# A nanobody against an Oxalobacteraceae head decoration protein

The target is a head decoration protein from Oxalobacteraceae, possibly a single domain of it.

Target sequence: MTDYTKAAARADASLRRKGGLVTLRRETQPDYDPGTGGPVPGTGGQADYIGTGVKLNYNQDDIDGTLIKQGDQQLLLSPLQRDGTKMPTPSTSDTVLIGAKAYTIADVINLEPTDVALLYTLQLRGV

Starting nanobody (VHH): EVQLVESGGGLVQAGGSLRLSCVASGIKKRRKFPAWYRQPPGNERDWVATIFKELTIYADSVKGRFTVSRDNAKNTLYLQMNSLEPEDTATYYCWDLKKSIWGQGTLVTVSS

The site combines an N-terminal helix, which carries target Arg10, Ala11 and Leu15, with strands bearing Leu76, Ile109, Leu111 and Leu119. An acidic stretch around target Asp62 lies at its edge.

All structures and outcomes here are computed, and none comes from a binding experiment. Each mutant is built on the best design so far and compared with it. Changes are always in the nanobody, which is numbered sequentially rather than by an antibody scheme.

## The CDR loops across the site

Arg30Tyr/Thr50Pro is inferior to the starting design by the score. Originally, Arg30 in CDR1 forms a salt bridge with target Asp61, and Thr50 in CDR2 rests against target Leu111. The mutant cannot be placed with confidence, so its contacts are unknown. Tyrosine removes a charge and proline restricts the backbone, and either could be responsible.

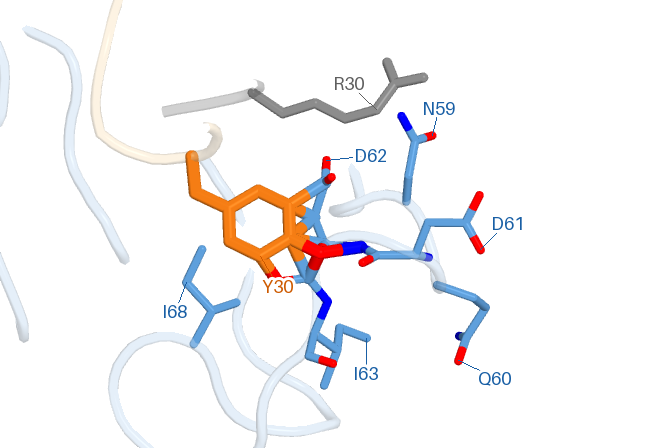
Arg30Tyr near target Asp61 and Asp62, with the old side chain in gray, the new one in orange and target residues in blue. Only one of the repeated predictions is pictured each time, with dashes for its possible hydrogen bonds; a bond that most other predictions lack is treated as absent in the text.

Phe33Tyr/Phe52Leu/Leu97Ile also gives a predicted loss. Before the changes, Phe33 in CDR1 grazes target Gln74, Phe52 in CDR2 lies on target Leu76 and Leu119, and Leu97 in CDR3 meets target Ile109. Again no reliable pose emerges, and the loss cannot be assigned to any one change.

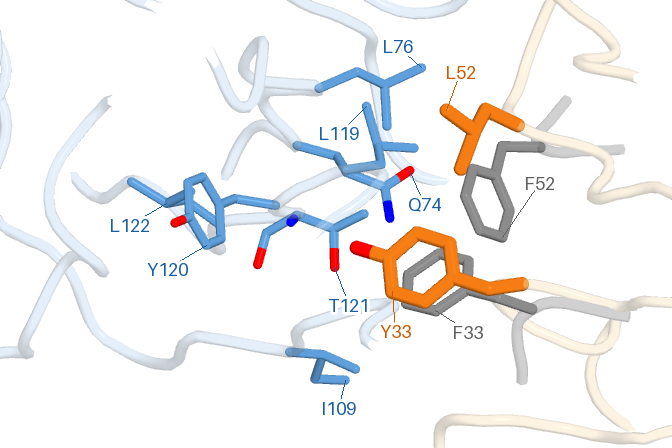
Phe52Leu and Phe33Tyr, laid onto the earlier design's pose, with target Gln74, Leu76, Ile109 and Leu119.

Ile57Met/Leu97Ile scores about the same as the starting design. In CDR2, the longer methionine keeps the contact with target Ala11 and reaches Ser14, while the side chain at 97 moves from target Ile109 to Leu111. Nanobody Tyr37 picks up target Leu111, but nanobody Leu55 and Lys63 lose contacts. These exchanges appear to cancel, and the starting design stays.

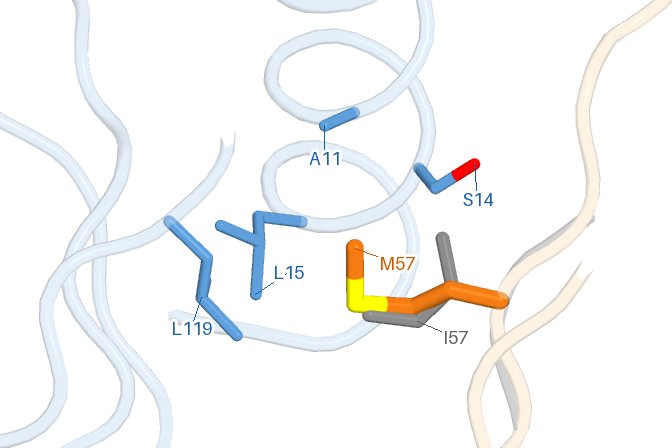
Ile57Met near target Ala11, Ser14 and Leu15, with the old binder laid onto the new pose.

## Around target Gln74 and the acidic edge

Phe52Val/Lys53Arg, both in CDR2, is predicted to stabilize the complex. The small valine still reaches target Leu76 and Leu119, so those contacts need no aromatic ring. Lys53 only leans on target Leu56, whereas arginine also covers Leu76 and hydrogen-bonds to Gln74 and the backbone of Asn57. Its flat guanidinium group can donate several hydrogen bonds at once, which may outweigh a lost backbone bond between nanobody Glu54 and target Lys18. Both changes are carried forward.

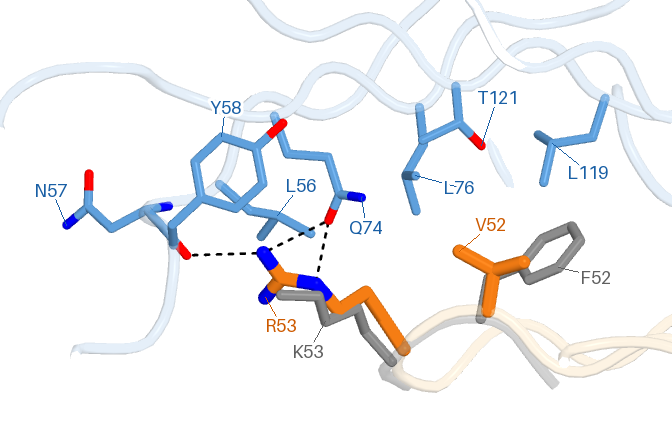
Lys53Arg and Phe52Val among target Leu56, Asn57, Gln74, Leu76 and Leu119.

With Lys28Asn/Arg31Ala, the nanobody is expected to be a stronger binder, and this becomes the best design so far. Neither CDR1 position holds a steady contact before or after, since the starting salt bridge from Arg31 to target Asp64 has already lapsed. Thinning a crowded run of positive charges might help the loop, but the contacts do not explain the gain.

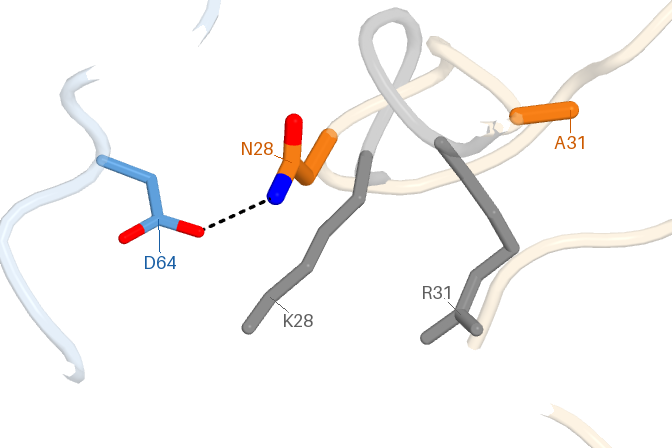
Arg31Ala and Lys28Asn, shown with target Asp64.

Arg30Lys/Arg53Lys is less likely to bind, by the model, and is set aside. Lys30 forms a salt bridge with target Asp61, which Arg30 now only brushes. Lys53 keeps target Leu56 and bonds to Asn59, but gives up Leu76 and the hydrogen bonds to Asn57 and Gln74. Together with the earlier gain from Phe52Val/Lys53Arg, this suggests that position 53 benefits from arginine's shape as well as its charge.

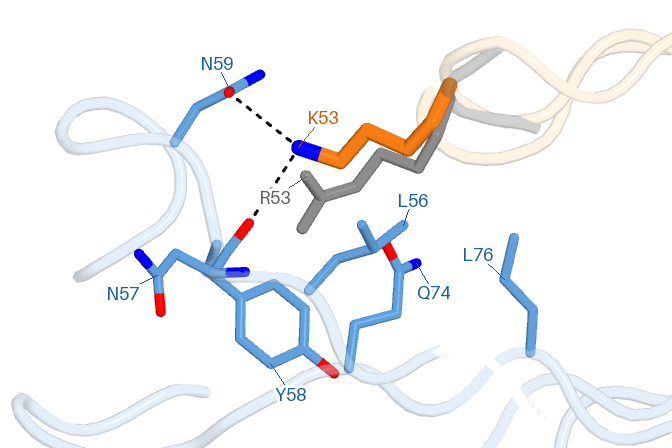
Arg53Lys with target Leu56, Asn57, Asn59, Gln74 and Leu76.

## Where the helix meets the strands

Ile57Leu/Leu97Gly brings a predicted gain, and both changes are kept. Leu57 stays on target Ala11 but lets go of Leu119. Glycine at 97 gives up leucine's contacts with target Ile109 and Leu111, leaving only a faint touch on Ile109. Nanobody Trp95 now meets Leu111, while nanobody Phe33 leaves Ile109. With more contacts lost than made, the gain has no obvious explanation, though a large side chain at 97 seems dispensable.

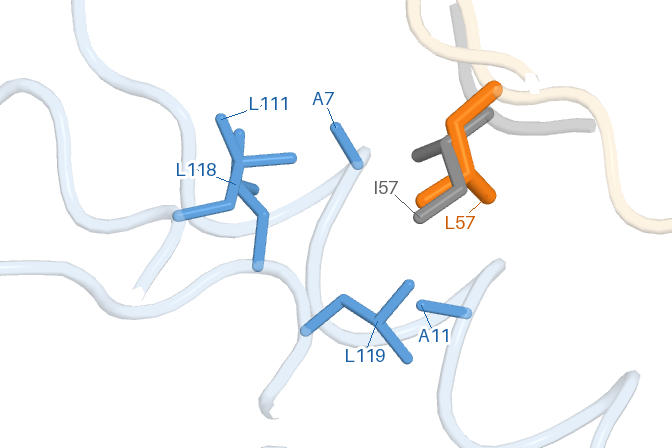
Ile57Leu near target Ala7, Ala11, Leu118 and Leu119.

Arg30His/Phe33Leu/Leu55Phe is superior by the score and becomes the best design so far. In CDR2, Leu55 touches only target Leu119, whereas phenylalanine spans Ala11, Ser14 and Leu15 on the helix and Leu76 and Leu119 on the strands. A broad ring suits this largely nonpolar junction. Leu33 settles against target Ile109, Leu111 and Thr121, where Phe33 has no steady partner, and position 30 moves from target Leu67 to Asp62.

Nearby, nanobody Lys32 trades a salt bridge with target Asp62 for contact with Ile109 and a backbone hydrogen bond to Gln74. Nanobody Arg53 loses its own bond to Gln74, and nanobody Val52 leaves target Leu119. Better hydrophobic packing is a plausible cause of the gain, but the three changes share the credit.

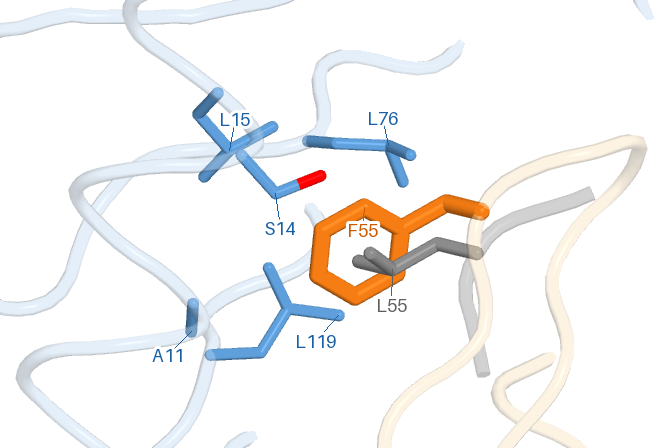
Leu55Phe with target Ala11, Ser14, Leu15, Leu76 and Leu119.

## CDR1 and CDR3 beside target Asp107 and Ile109

Lys32Arg/Ser100Lys is predicted to destabilize the complex. Arg32 holds neither of lysine's contacts, with target Gln74 and Ile109, although nanobody Arg53 regains its bond to Gln74. Position 100 in CDR3 has no steady target contact as either serine or lysine.

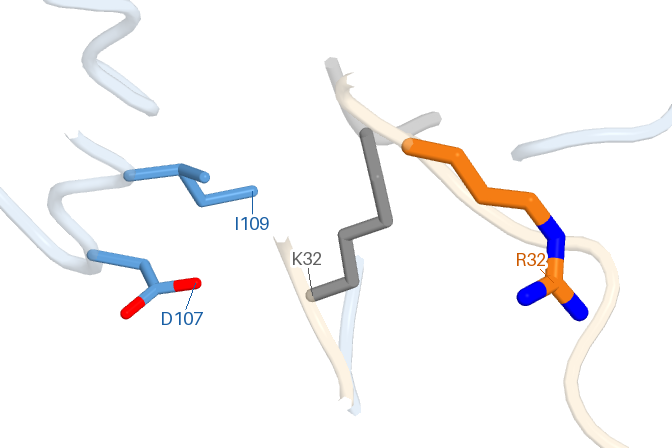
Lys32Arg beside target Asp107 and Ile109.

Lys98Arg/Ser100Lys is expected to be a weaker binder. Unlike Lys98, arginine reaches the target, touching Ile109 and forming salt bridges with Asp64 and Asp107. Lys100 again finds no partner. Meanwhile nanobody Lys32, Phe55 and Leu57 lose their contacts with target Gln74, Leu76 and Arg10, respectively. Salt bridges at an exposed edge compete with water and may not repay such losses.

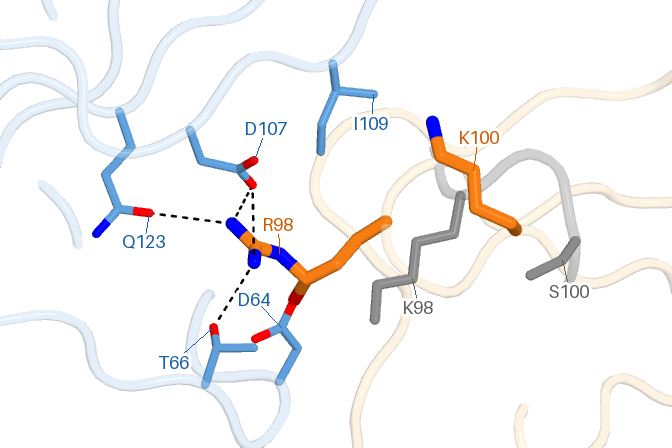
Lys98Arg and Ser100Lys with target Asp64, Asp107 and Ile109.

Lys32Arg/Lys98Arg leaves the score essentially unchanged and is not adopted. This time Arg32 preserves the contacts with target Gln74 and Ile109, adding a salt bridge to Asp107 and a hydrogen bond to Gln123. Arg98 stays unengaged. Since the two arginines are tolerated together, Ser100Lys is the likelier cause of the previous two losses, although it is never tested alone and no contact of its own explains them.

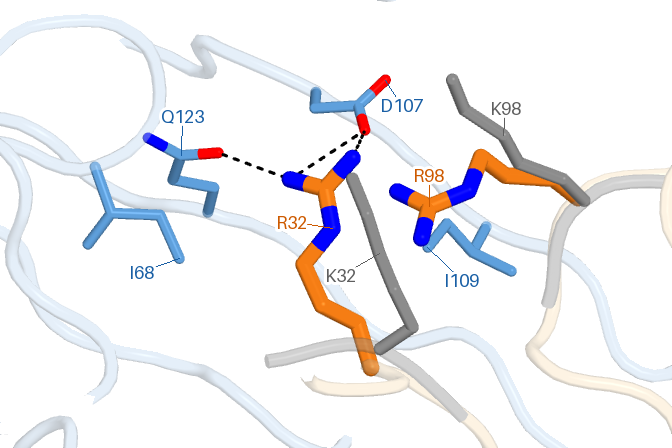
Lys32Arg and Lys98Arg near target Asp107, Ile109 and Gln123.

Pro34Leu/Lys98Arg yields neither a predicted gain nor a loss, so the best design so far stands. Position 34 in CDR1 has no steady target contact in either form. Arg98 pairs with target Asp107 and touches Ile109, while nanobody Lys32 loses both Ile109 and Gln74. Nanobody His30 switches from target Asp62 to Asn59. This edge seems to accept several arrangements about equally.

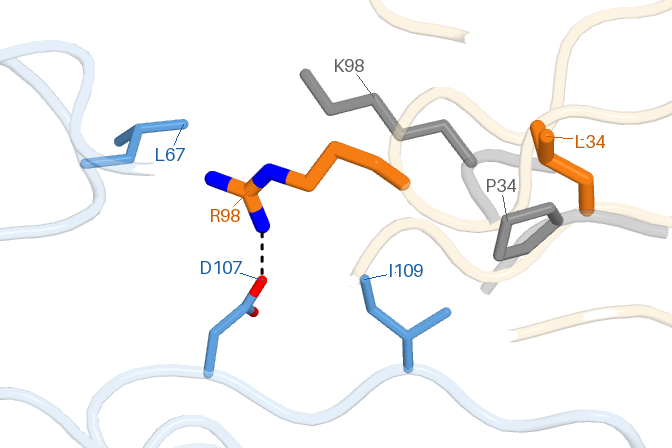
Lys98Arg and Pro34Leu with target Leu67, Asp107 and Ile109.

## The helix face and the neighboring strands

Tyr58Glu/Gly97Glu produces a large predicted loss. The pose shifts, and the backbone hydrogen bond from position 58 in CDR2 moves along the target helix from Arg10 to Ser14. Glu58 forms a salt bridge with target Lys18, while Glu97 only skims Asn110, in place of glycine's light touch on Ile109. Nanobody His30 and Lys32 lose their links to target Asp62 and Gln74. Either glutamate could drive the shift, and the new charge pair does not appear to compensate.

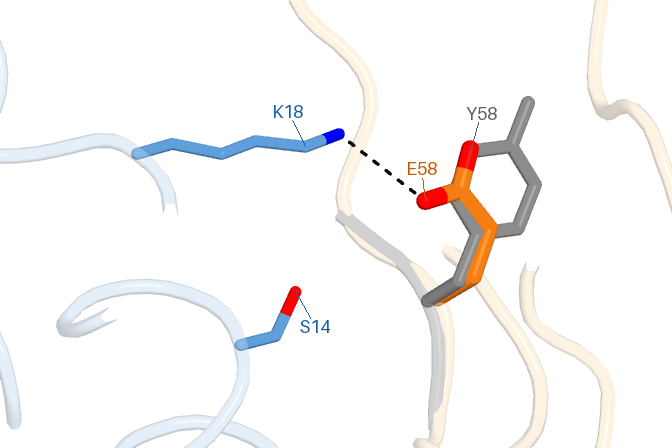
Tyr58Glu with target Ser14 and Lys18, with the old binder laid onto the new pose.

By the model, Ile27Tyr/Lys32Leu is less likely to bind. Position 27 in CDR1 makes no steady contact with either side chain. Leu32 only brushes target Gln74 and Ile109, and the backbone hydrogen bond is gone. A long, flexible, basic residue may suit this spot near target Asp107 better, though an indirect effect of Tyr27 remains possible.

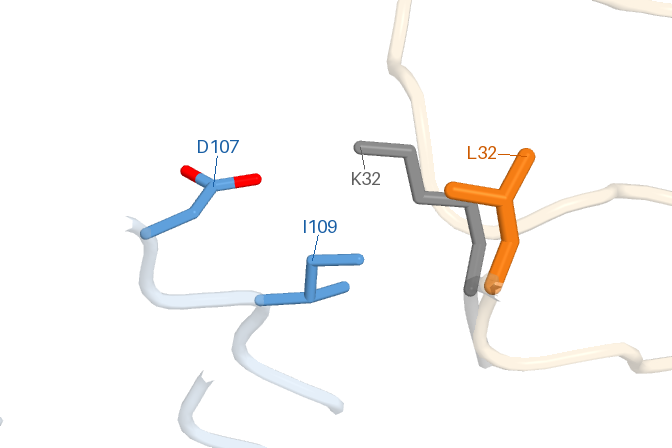
Lys32Leu beside target Asp107 and Ile109.

Ile27Leu/Phe55Val is far inferior by the score. Position 27 again stays out of contact. Of the helix and strand residues that phenylalanine covers, valine makes only glancing contact with target Ser14, Leu15 and Leu76. Nanobody Lys32, Leu33 and Leu57 also lose contacts, while Val52 and Arg53 recover earlier ones. The short side chain probably leaves the junction underfilled.

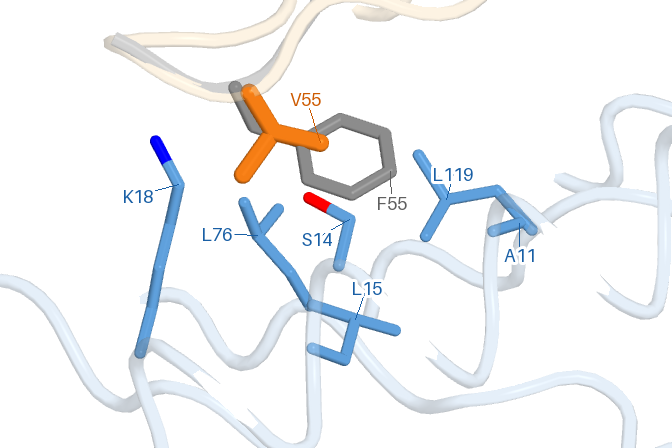
Phe55Val among target Ala11, Ser14, Leu15, Leu76 and Leu119.

Phe55Ile/Gly97Arg is predicted to destabilize the complex severely. Isoleucine retains only target Leu15, and nanobody Lys32, Leu33 and Leu57 lose the same contacts as with valine. Arg97 lies more fully against target Ile109 than glycine does, without rescuing the mutant. Two large losses with different companion changes point to the removal of the Phe55 ring as their common cause.

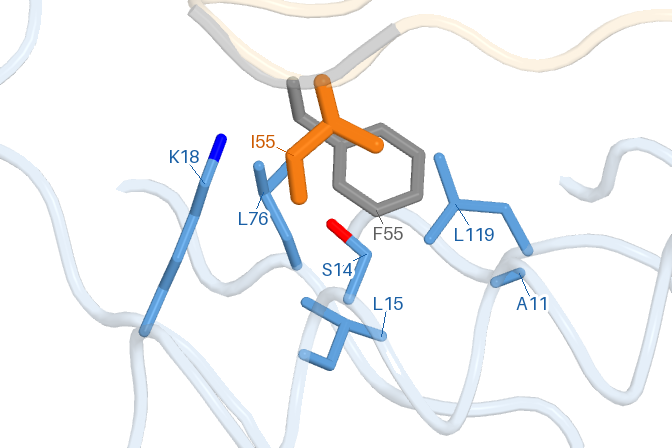
Phe55Ile among target Ala11, Ser14, Leu15, Leu76 and Leu119.

## The resulting complex

The best design overall carries Lys28Asn/Arg30His/Arg31Ala/Phe33Leu/Phe52Val/Lys53Arg/Leu55Phe/Ile57Leu/Leu97Gly. It is far superior to the starting design by the score, and its interface is predicted with confidence.

Final sequence: EVQLVESGGGLVQAGGSLRLSCVASGINKHAKLPAWYRQPPGNERDWVATIVREFTLYADSVKGRFTVSRDNAKNTLYLQMNSLEPEDTATYYCWDGKKSIWGQGTLVTVSS

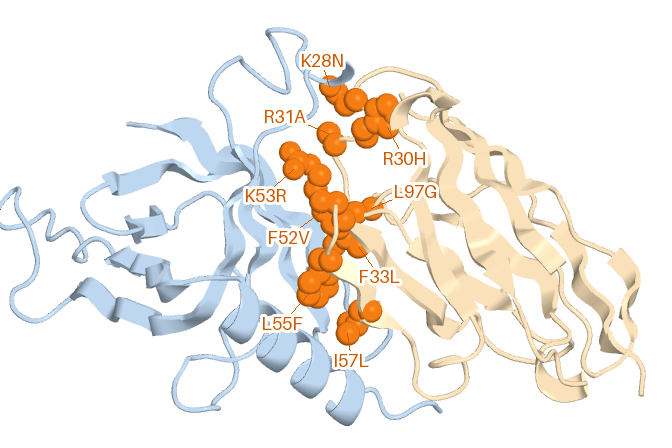
The whole final complex, with the target in pale blue, the binder in pale orange and the side chains that differ from the start as orange spheres.

## What this target wants from a binder

The predictions favor broad hydrophobic coverage of the helix and strands. The best-supported preference is an aromatic ring at nanobody position 55, bridging target Ala11 and Leu15 to Leu76 and Leu119. Around it, aliphatic side chains fit well, with nanobody Leu33 on target Ile109 and Leu111, Val52 on Leu76, and Leu57 on the helix. The unchanged framework Trp47 covers target Tyr4, Ala7, Leu111, Pro113 and Leu118.

Among polar contacts, the favored design has arginine at 53, reaching the backbone of target Asn57, and lysine at 32, where arginine can also be tolerated. It holds target Arg10 through the backbone of nanobody Tyr58 and a salt bridge from framework Asp60. Position 97 can remain glycine.

The predictions disfavor valine or isoleucine at 55, glutamates at 58 and 97 together, and probably lysine at 100. No mutant that adds a salt bridge to target Asp61, Asp64, Asp107 or Lys18 brings a predicted gain, so the model favors preserving the hydrophobic center over adding charge pairs at the rim.